# Designing a nanobody against a Pseudomonas DUF1090 protein

## The target and its site

The target was a DUF1090 domain-containing protein from Pseudomonas, of which this sequence may be a single domain. The site lay mostly on helices, with some loop, and mixed polar and charged side chains with a few hydrophobic ones.

Target sequence: MRVFAACLPSVLLIQPMTASAAEARSTVPDDVSSYVIKRNNCDSLRGDIPEQDPADPDNIHRLASEANKYCKGTDQQLKQLKEKYAENESVLKRLSGYEEHIEADMSQ

Starting nanobody (VHH): EVQLVESGGGVVQPGGSLRLSCVASRITVSDRVMAWYRQTPGNQRDWLATILIDGNTIYADSVKGRFTVSRDNAKNTVYLQMNSLRPEDTALYYCRDKTKNYWGQGTLVTVSS

This is the structural model for those sequences.
């Protein structure tokens, strides 16, 4: 089997890493940034559970336990941040992609 | 376009070790939930290990204690250190950006005497 090293067709599109990191940090307040980290971890973990083999409950339980750590409280946090930053369009746009009321599905 | 390029696969004897690398472009790995999977022919991809944005790690039961996921943010690279390899670890190994659901093309690991 041949392993193709990816040709670098996107060399012209490579951006300096420092500019990308600075842009991400400079666009939102710290409490919003902390929520984004917690919620992105939450969404990734809870999305993994249906991908697991039902005959292997140990992985499902491990993922559910870890997901609960990150997802707990995120419904209330999202509501509170949208209220706190109700006049900040940049923050509201950043938060607009998150599904509301996800914790009810986590009681399992 | 986001690219994830896995490398470090090869042939190793049982009990041996390998370190896989996943070099990312056009994303910053420290801003993403990154994970390793493997696939054998005729089977679905099996989740192995996840490194979360805060650096916390989680492992599937089948590899816990033998595999370690880590990252080097300066090199924009995620690693899978695989120790105490067994013939059943033979598979195509994939890196995945879980935050945006991007996959690499895989690197082959063969464990045989």
């Amino acid at each position: 089997m041949r392993v193709f090293a990816a040709c670098l067709p996107s060399v012209l599109l490579i951006q300096p890493m420092t500019a990308s990191a600075a842009e991400a940090r400079s666009t939102v307040p710290d409490d919003v940034s902390s929520y984004v980290i917690k919620r992105n971890n939450c969404d990734s973990l809870r999305g993994d559970i249906p991908e697991q083999d039902p005959a292997d409950p140990d992985n499902i339980h491990r993922l559910a336990s870890e997901a609960n750590k990150y997802c707990k409280g995120t419904d209330q946090q999202l509501k509170q941040l949208k209220e706190k930053y109700a006049e900040n369009e940049s923050v509201l746009k950043r938060l607009s992609g998150y599904e509301e009321h996800i914790e009810a599905d986590m009681s399992q | 376009e986001v690219q994830l390029v896995e490398s470090g696969g090869g042939v190793v004897q049982p009990g041996g070790s390998l370190r896989l690398s996943c070099v990312a472009s056009r994303i910053t790995v420290s801003d993403r939930v990154m994970a390793w999977y493997r696939q054998t022919p005729g089977n679905q991809r099996d989740w192995l290990a996840t490194i979360l944005i805060d650096g916390n790690t989680i492992y599937a039961d089948s590899v816990k204690g033998r595999f370690t996921v880590s990252r080097d943010n300066a090199k924009n690279t995620v690693y899978l250190q695989m120790n105490s390899l067994r013939p059943e670890d033979t598979a195509l190994y994939y890196c995945r950006d879980k935050t945006k659901n991007y996959w690499g093309q895989g690197t082959l690991v063969t464990v045989s005497s």

Both chains are numbered sequentially, without an antibody numbering scheme. All structures and binding effects here came from a prediction model, and none from the laboratory.

At the start, the nanobody's CDR2 loop lay against target Ile37, Asn41, Leu45, Glu66 and Tyr70, while CDR3 formed salt bridges with target Asp48 and Glu51. CDR1 and the framework also made contact. Each step changed the nanobody and was compared with the baseline, the best design up to that point.

## Step 1: Asn56His

Asn56His, in CDR2, gave a poorer predicted binder and was dropped. Asparagine had hydrogen-bonded to target Glu66 and Tyr70, whereas histidine kept only the Glu66 bond. The binder's Ile53 also stopped packing against target Asn41, suggesting that the bulkier ring fitted the loop less well.

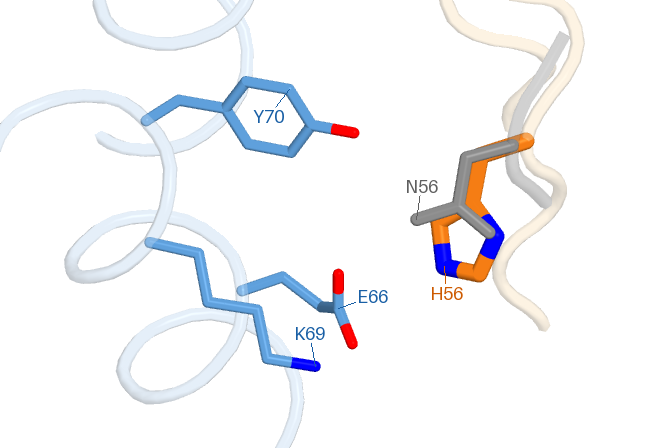
Asn56His beside target Glu66, Lys69 and Tyr70, with the old side chain gray, the new one orange and target residues blue. The close-ups each come from a single predicted structure, whose polar contacts are dashed; a bond that most other predictions lack is treated as absent in the text.

## Step 2: Lys100Gly

With Lys100Gly in CDR3, predicted affinity decreased, and lysine stayed. Neither residue touched the target consistently, and the binder's Lys98 even gained contact with target Ser44. The contacts did not explain the loss, although glycine may have loosened the loop.

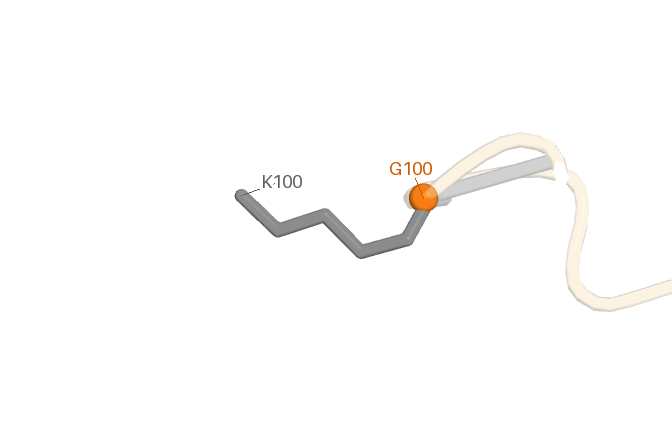
Lys100Gly, with no target residue close enough to draw.

## Step 3: Val33Ala and Asp54Met

Val33Ala in CDR1 and Asp54Met in CDR2 together scored above the start and became the baseline. Valine had packed against target Asn41 and Ser44, which alanine only grazed. Methionine traded aspartate's hydrogen bond and packing with target Tyr70 for hydrophobic contact with target Ile37.

The pose also shifted. Framework Gln44 met target Asp53, and framework Trp47 replaced Asp61 as the backbone hydrogen-bond partner of target Asn59. Bonds from binder Tyr37 to target Glu51 and binder Asn56 to target Glu66 disappeared. A smaller residue 33 may have let the nanobody settle differently, but neither change was tested alone.

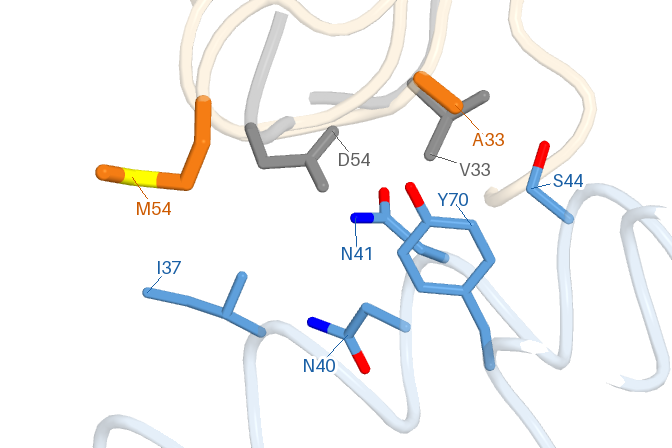
Val33Ala and Asp54Met with target Ile37, Asn40, Asn41, Ser44 and Tyr70.

## Step 4: Tyr59Val and Arg96Gln

Tyr59Val in CDR2 with Arg96Gln in CDR3 scored far below the baseline and was discarded. Tyr59 had made a backbone hydrogen bond to target Arg62, and Arg96 a salt bridge with target Glu51. Neither replacement held a steady contact. Losing a positive charge opposite an acidic patch was a plausible cause, though the valine could also have contributed.

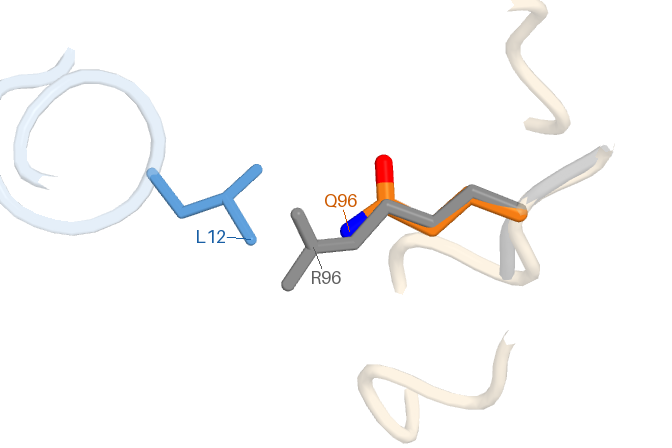
Arg96Gln near target Leu12, with the old binder laid onto the new pose.

## Step 5: Asn101Ser

Asn101Ser, in CDR3, sharply decreased predicted affinity and was not kept. The variant could not be placed confidently on the target. Asparagine had made no lasting contact, so no lost interaction accounted for this.

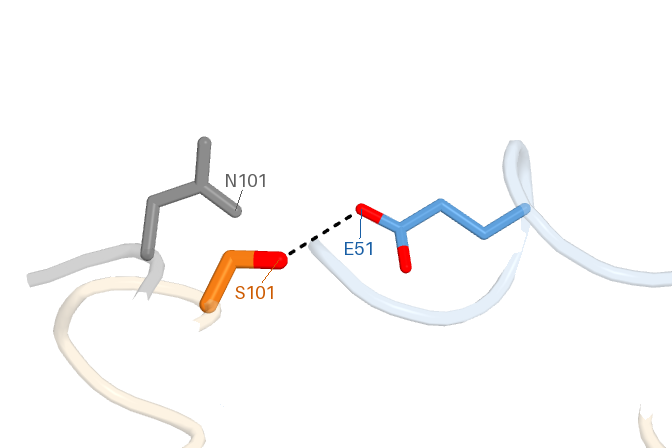
Asn101Ser near target Glu51.

## Step 6: Ile53Gly

Ile53Gly, in CDR2, made a much poorer predicted binder, so isoleucine remained. It had packed against target Ile37 and Asn41 while its backbone hydrogen-bonded to Asn41. The variant had no reliable pose. Glycine probably both removed the packing surface and relaxed the backbone that presented the bond.

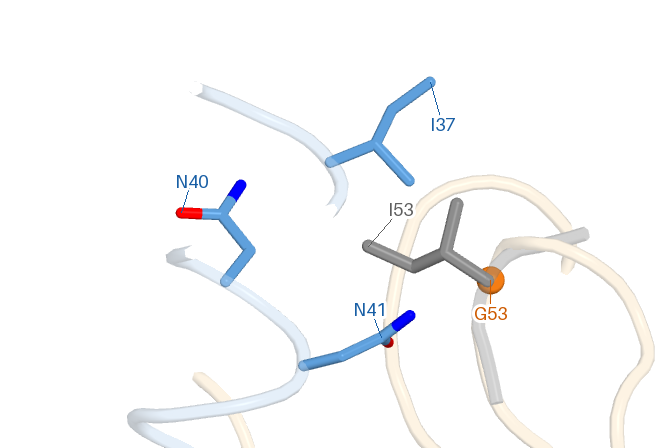
Ile53Gly laid onto the earlier pose, with target Ile37, Asn40 and Asn41.

## Step 7: Asn56Leu and Ile58Val

The CDR2 pair Asn56Leu and Ile58Val was expected to hurt binding badly and was rejected. Its placement on the target was uncertain. Leucine's side chain could not reproduce the hydrogen bond to target Tyr70, and valine offered one carbon fewer where isoleucine had packed against target Leu45 and Glu66. Either loss could have mattered.

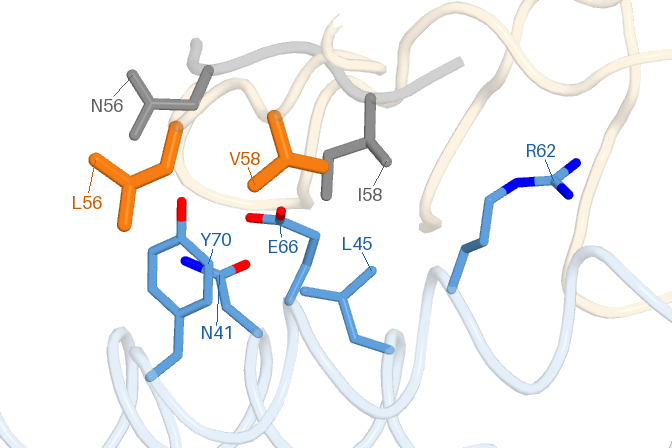
Ile58Val and Asn56Leu with target Asn41, Leu45, Arg62, Glu66 and Tyr70.

## Step 8: Ile58Asp, Tyr59Leu and Arg96Gln

Combining Ile58Asp and Tyr59Leu in CDR2 with Arg96Gln in CDR3 greatly decreased predicted affinity, leaving the baseline in place. No dependable pose emerged. Aspartate would have put negative charge beside target Leu45 and Glu66, a poor match for both, while glutamine again removed the charge facing target Glu51. The share due to each change was unresolved.

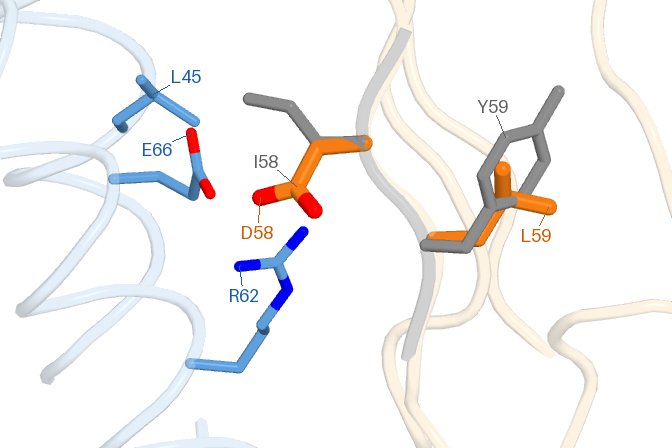
Ile58Asp and Tyr59Leu laid onto the earlier pose, with target Leu45, Arg62 and Glu66.

## Step 9: Ile53Val, Asn56Leu and Tyr59Phe

Ile53Val, Asn56Leu and Tyr59Phe, all in CDR2, scored far below the baseline and were set aside. The model could not dock this variant with confidence. Valine shortened the side chain facing target Ile37 and Asn41, phenylalanine removed a hydroxyl, and leucine again gave up the bond to target Tyr70. Sharing Asn56Leu with step 7 made that change a suspect without isolating it.

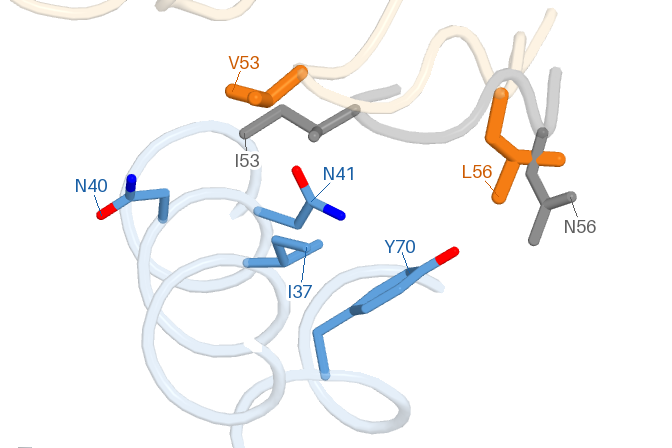
Ile53Val and Asn56Leu with target Ile37, Asn40, Asn41 and Tyr70.

## Step 10: Leu52Gln

Leu52Gln, in CDR2, produced a far poorer predicted binder and was dropped. Leucine had nestled against target Asn41, Leu45 and Tyr70, and with glutamine the pose became unreliable. Burying an amide against this largely nonpolar patch probably cost favorable contacts with water and returned little.

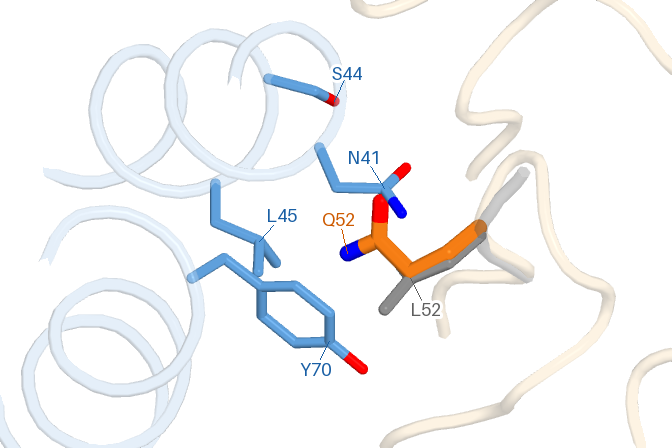
Leu52Gln laid onto the earlier pose, with target Asn41, Ser44, Leu45 and Tyr70.

## Step 11: Met54Tyr and Asn56Gly

Predicted affinity fell steeply with Met54Tyr and Asn56Gly in CDR2, and neither was kept. There was no trustworthy pose to inspect. A rigid ring replaced the flexible methionine against target Ile37, and glycine deleted the side chain bonded to target Tyr70. Crowding, the missing bond or both might have been responsible.

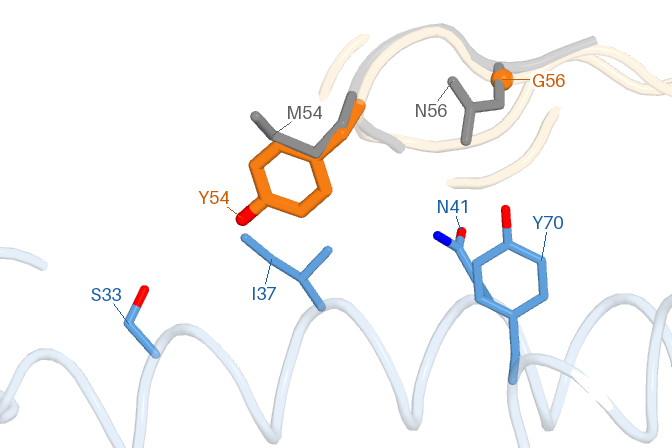
Met54Tyr and Asn56Gly laid onto the earlier pose, with target Ser33, Ile37, Asn41 and Tyr70.

## Step 12: Leu52Asn

Leu52Asn was expected to hurt binding severely, so leucine stayed in CDR2. The model again found no convincing placement. Asparagine resembles leucine in shape but is polar. With both amides faring badly, the patch around target Leu45 and Tyr70 appeared to need a hydrophobic partner.

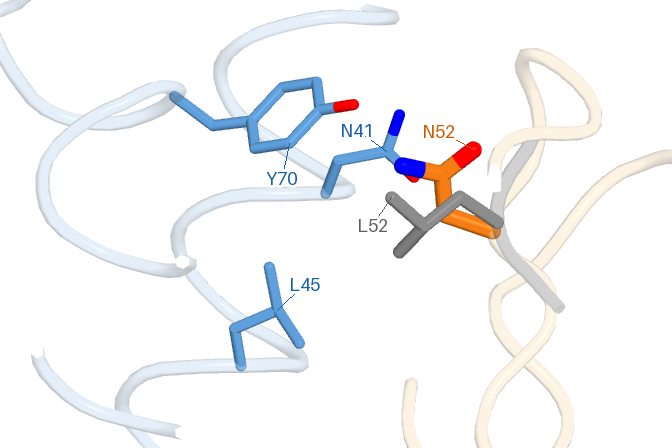
Leu52Asn laid onto the earlier pose, with target Asn41, Leu45 and Tyr70.

## Step 13: Lys98Ser

Lys98Ser, in CDR3, increased predicted affinity and became the baseline. Lysine had lain against target Gly47 and formed a salt bridge with target Glu51. Serine instead packed against target Ser44 and hydrogen-bonded to target Asp48.

The framework gained hydrogen bonds too: Tyr37 to the backbone of target Asp48, Arg45 to target Asp53 through both backbones, and Asp46 to target Gln52. The short side chain probably allowed a closer fit that was worth more than the salt bridge.

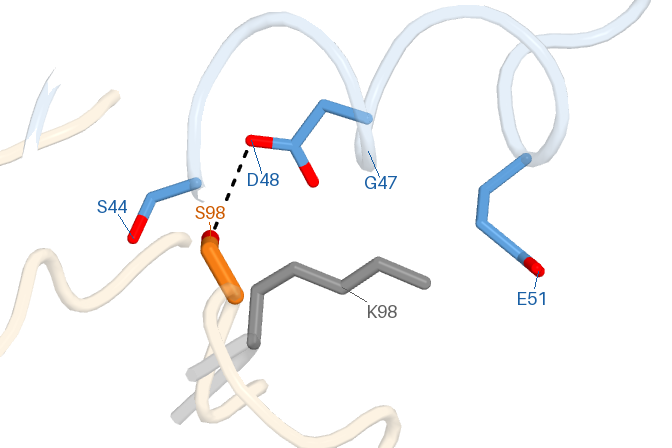
Lys98Ser with target Ser44, Gly47, Asp48 and Glu51.

## Step 14: Arg32Asn, Met54Asp and Asn101Ser

Arg32Asn in CDR1, Met54Asp in CDR2 and Asn101Ser in CDR3 gave a better predicted binder, and all were carried forward. The contacts offered little explanation. Position 32 had no steady contact before or after, and position 101 lost a faint touch on target Glu51. The restored Asp54 only brushed target Ile37, Asn41 and Tyr70, so methionine's packing against Ile37 was dispensable here.

No single change could take the credit. Asn101Ser had fared very badly alone in step 5, suggesting that its effect depended on the surrounding sequence.

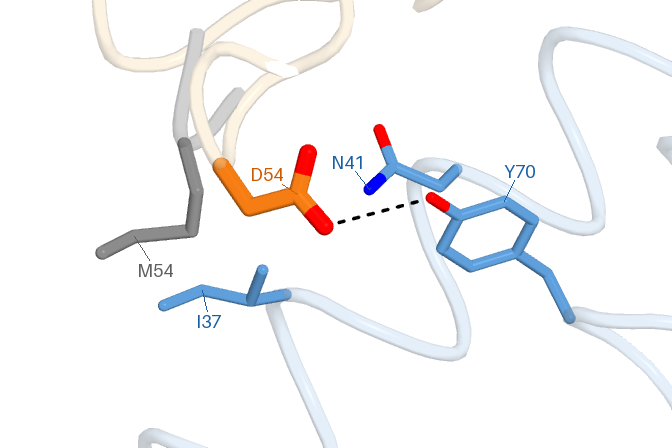
Met54Asp with target Ile37, Asn41 and Tyr70.

## Step 15: Ile58Gln and Ser98Thr

Ile58Gln in CDR2 with Ser98Thr in CDR3 scored far below the new baseline and was discarded. The pose was uncertain. Glutamine put a polar group where isoleucine had packed against target Glu66. Threonine kept a hydroxyl but added a methyl near target Ser44 and Asp48, where space may have been tight. The two effects could not be separated.

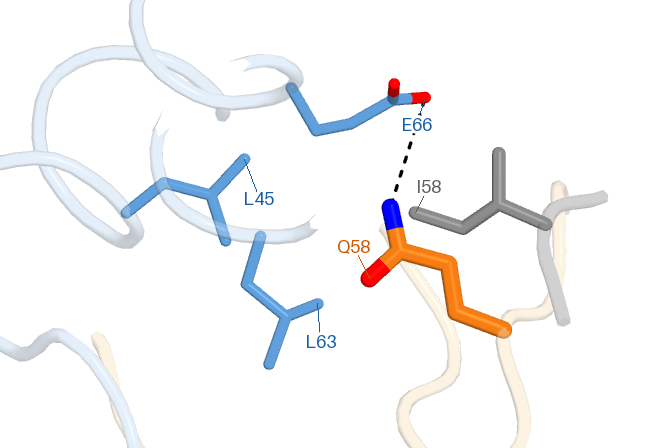
Ile58Gln with target Leu45, Leu63 and Glu66.

## Step 16: Ser98Lys

Reversing the CDR3 change with Ser98Lys greatly decreased predicted affinity, and serine was retained. Lysine touched target Ser44 but lost the hydrogen bond to target Asp48, and the framework bonds gained in step 13 vanished. New links from binder Tyr37 to target Gln52 and binder Arg96 to target Glu51 did not compensate. This supported the idea that residue 98 influenced how the framework sat.

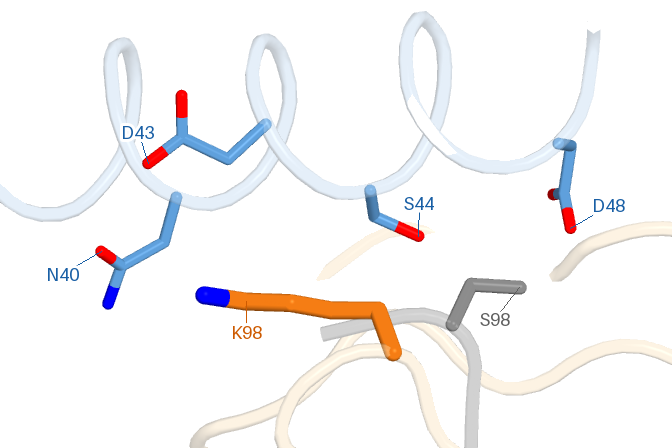
Ser98Lys with target Asn40, Asp43, Ser44 and Asp48.

## Step 17: Ser98Ile

Ser98Ile yielded a poorer predicted binder and was not adopted. Isoleucine packed against target Ser44 and Asp48 but had no hydroxyl to bond with the aspartate. Binder Tyr37 and Arg45 lost their bonds to the target backbone, despite added CDR2 packing against target Tyr70 and Arg62. Nonpolar bulk seemed an inadequate substitute for a small hydrogen-bond donor.

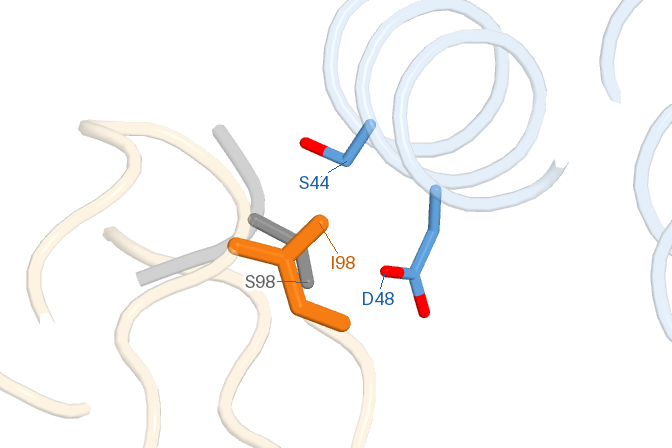
Ser98Ile with target Ser44 and Asp48.

## Step 18: Tyr59Leu, Ser98Gly and Thr99Ile

Tyr59Leu in CDR2, with Ser98Gly and Thr99Ile in CDR3, was expected to hurt binding, and the baseline stood. Leu59 made a backbone hydrogen bond to target Arg62, which tyrosine had by then only grazed. Glycine lost the bond to target Asp48, and Ile99 swapped threonine's bond to target Ser44 for packing against target Asn40 and Ser44. Binder Asn56 also lost its bond to target Tyr70. The missing polar contacts plausibly outweighed the gains, though no change was isolated.

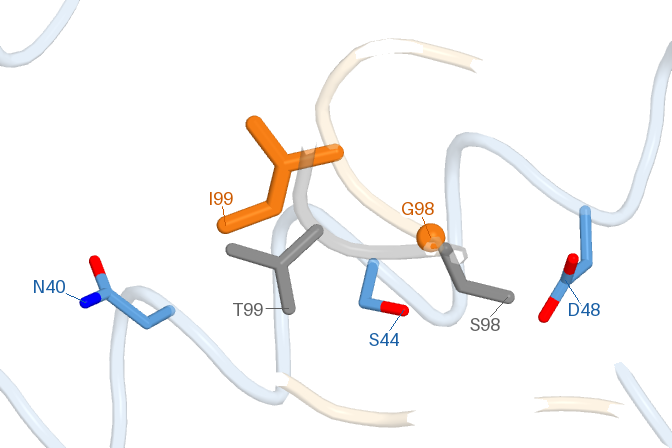
Thr99Ile and Ser98Gly with target Asn40, Ser44 and Asp48.

## Step 19: Val29Ile, Ser98Ile and Ser101Asn

Val29Ile in CDR1, with Ser98Ile and Ser101Asn in CDR3, scored far below the baseline and was rejected. Ile98 again replaced the bond to target Asp48 with packing, and binder Tyr37 and Arg45 again lost their bonds to the target backbone. The drop exceeded that of Ser98Ile alone, implicating position 29, position 101 or both. Neither held a steady contact, so the mechanism was unclear.

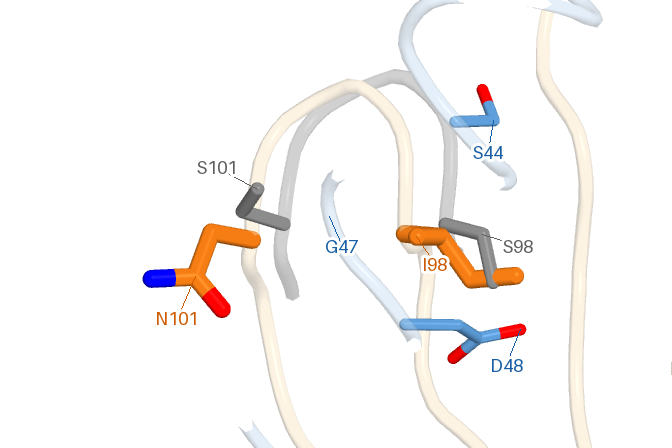
Ser98Ile and Ser101Asn with target Ser44, Gly47 and Asp48.

## The resulting design

The design from step 14 was the best overall, a far better predicted binder than the start, with a confidently modelled interface. It carried Arg32Asn, Val33Ala, Lys98Ser and Asn101Ser, while position 54 had returned to aspartate.

Final sequence: EVQLVESGGGVVQPGGSLRLSCVASRITVSDNAMAWYRQTPGNQRDWLATILIDGNTIYADSVKGRFTVSRDNAKNTVYLQMNSLRPEDTALYYCRDSTKSYWGQGTLVTVSS

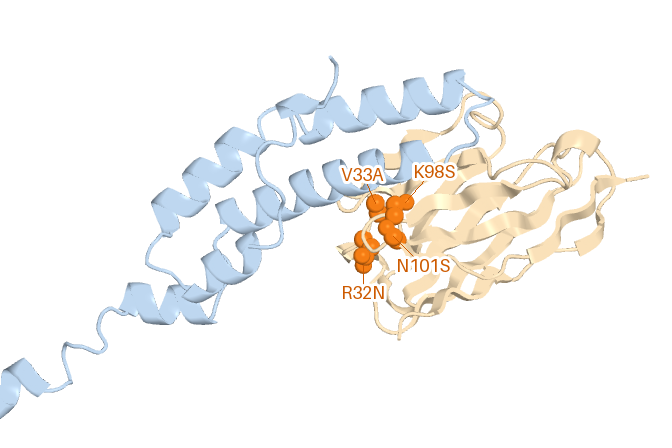
The final complex, with the target pale blue, the binder pale orange and side chains differing from the start as orange spheres.

## What this target wants from a binder

In CDR2, the predictions favored hydrophobic side chains: Leu52 against target Asn41, Leu45 and Tyr70, and Ile53 against target Ile37, Asn40 and Asn41. Beside them, they favored the compact amide of Asn56 bonding to target Tyr70. Ile58 against target Glu66 also seemed worth keeping, though it was only ever changed in combination.

In CDR3, the clearest preference was for a small hydroxyl-bearing residue, Ser98, packed against target Ser44 and bonded to target Asp48. With less direct evidence, the predictions favored Thr99 bonding to target Ser44 and a positive Arg96 facing target Asp48 and Glu51. The framework completed the modelled interface, with Tyr37 and residues 44 to 47 meeting the target from Asp48 to Asp53, and Trp47 also packing against target Asn59, Arg62 and Leu63.

The predictions argued against polar amides at binder position 52, glycine at 53 or 100, giving up the asparagine at 56, and long or bulky side chains at 98. They also advised caution with residues such as 101, which made no steady contact yet could alter the outcome greatly.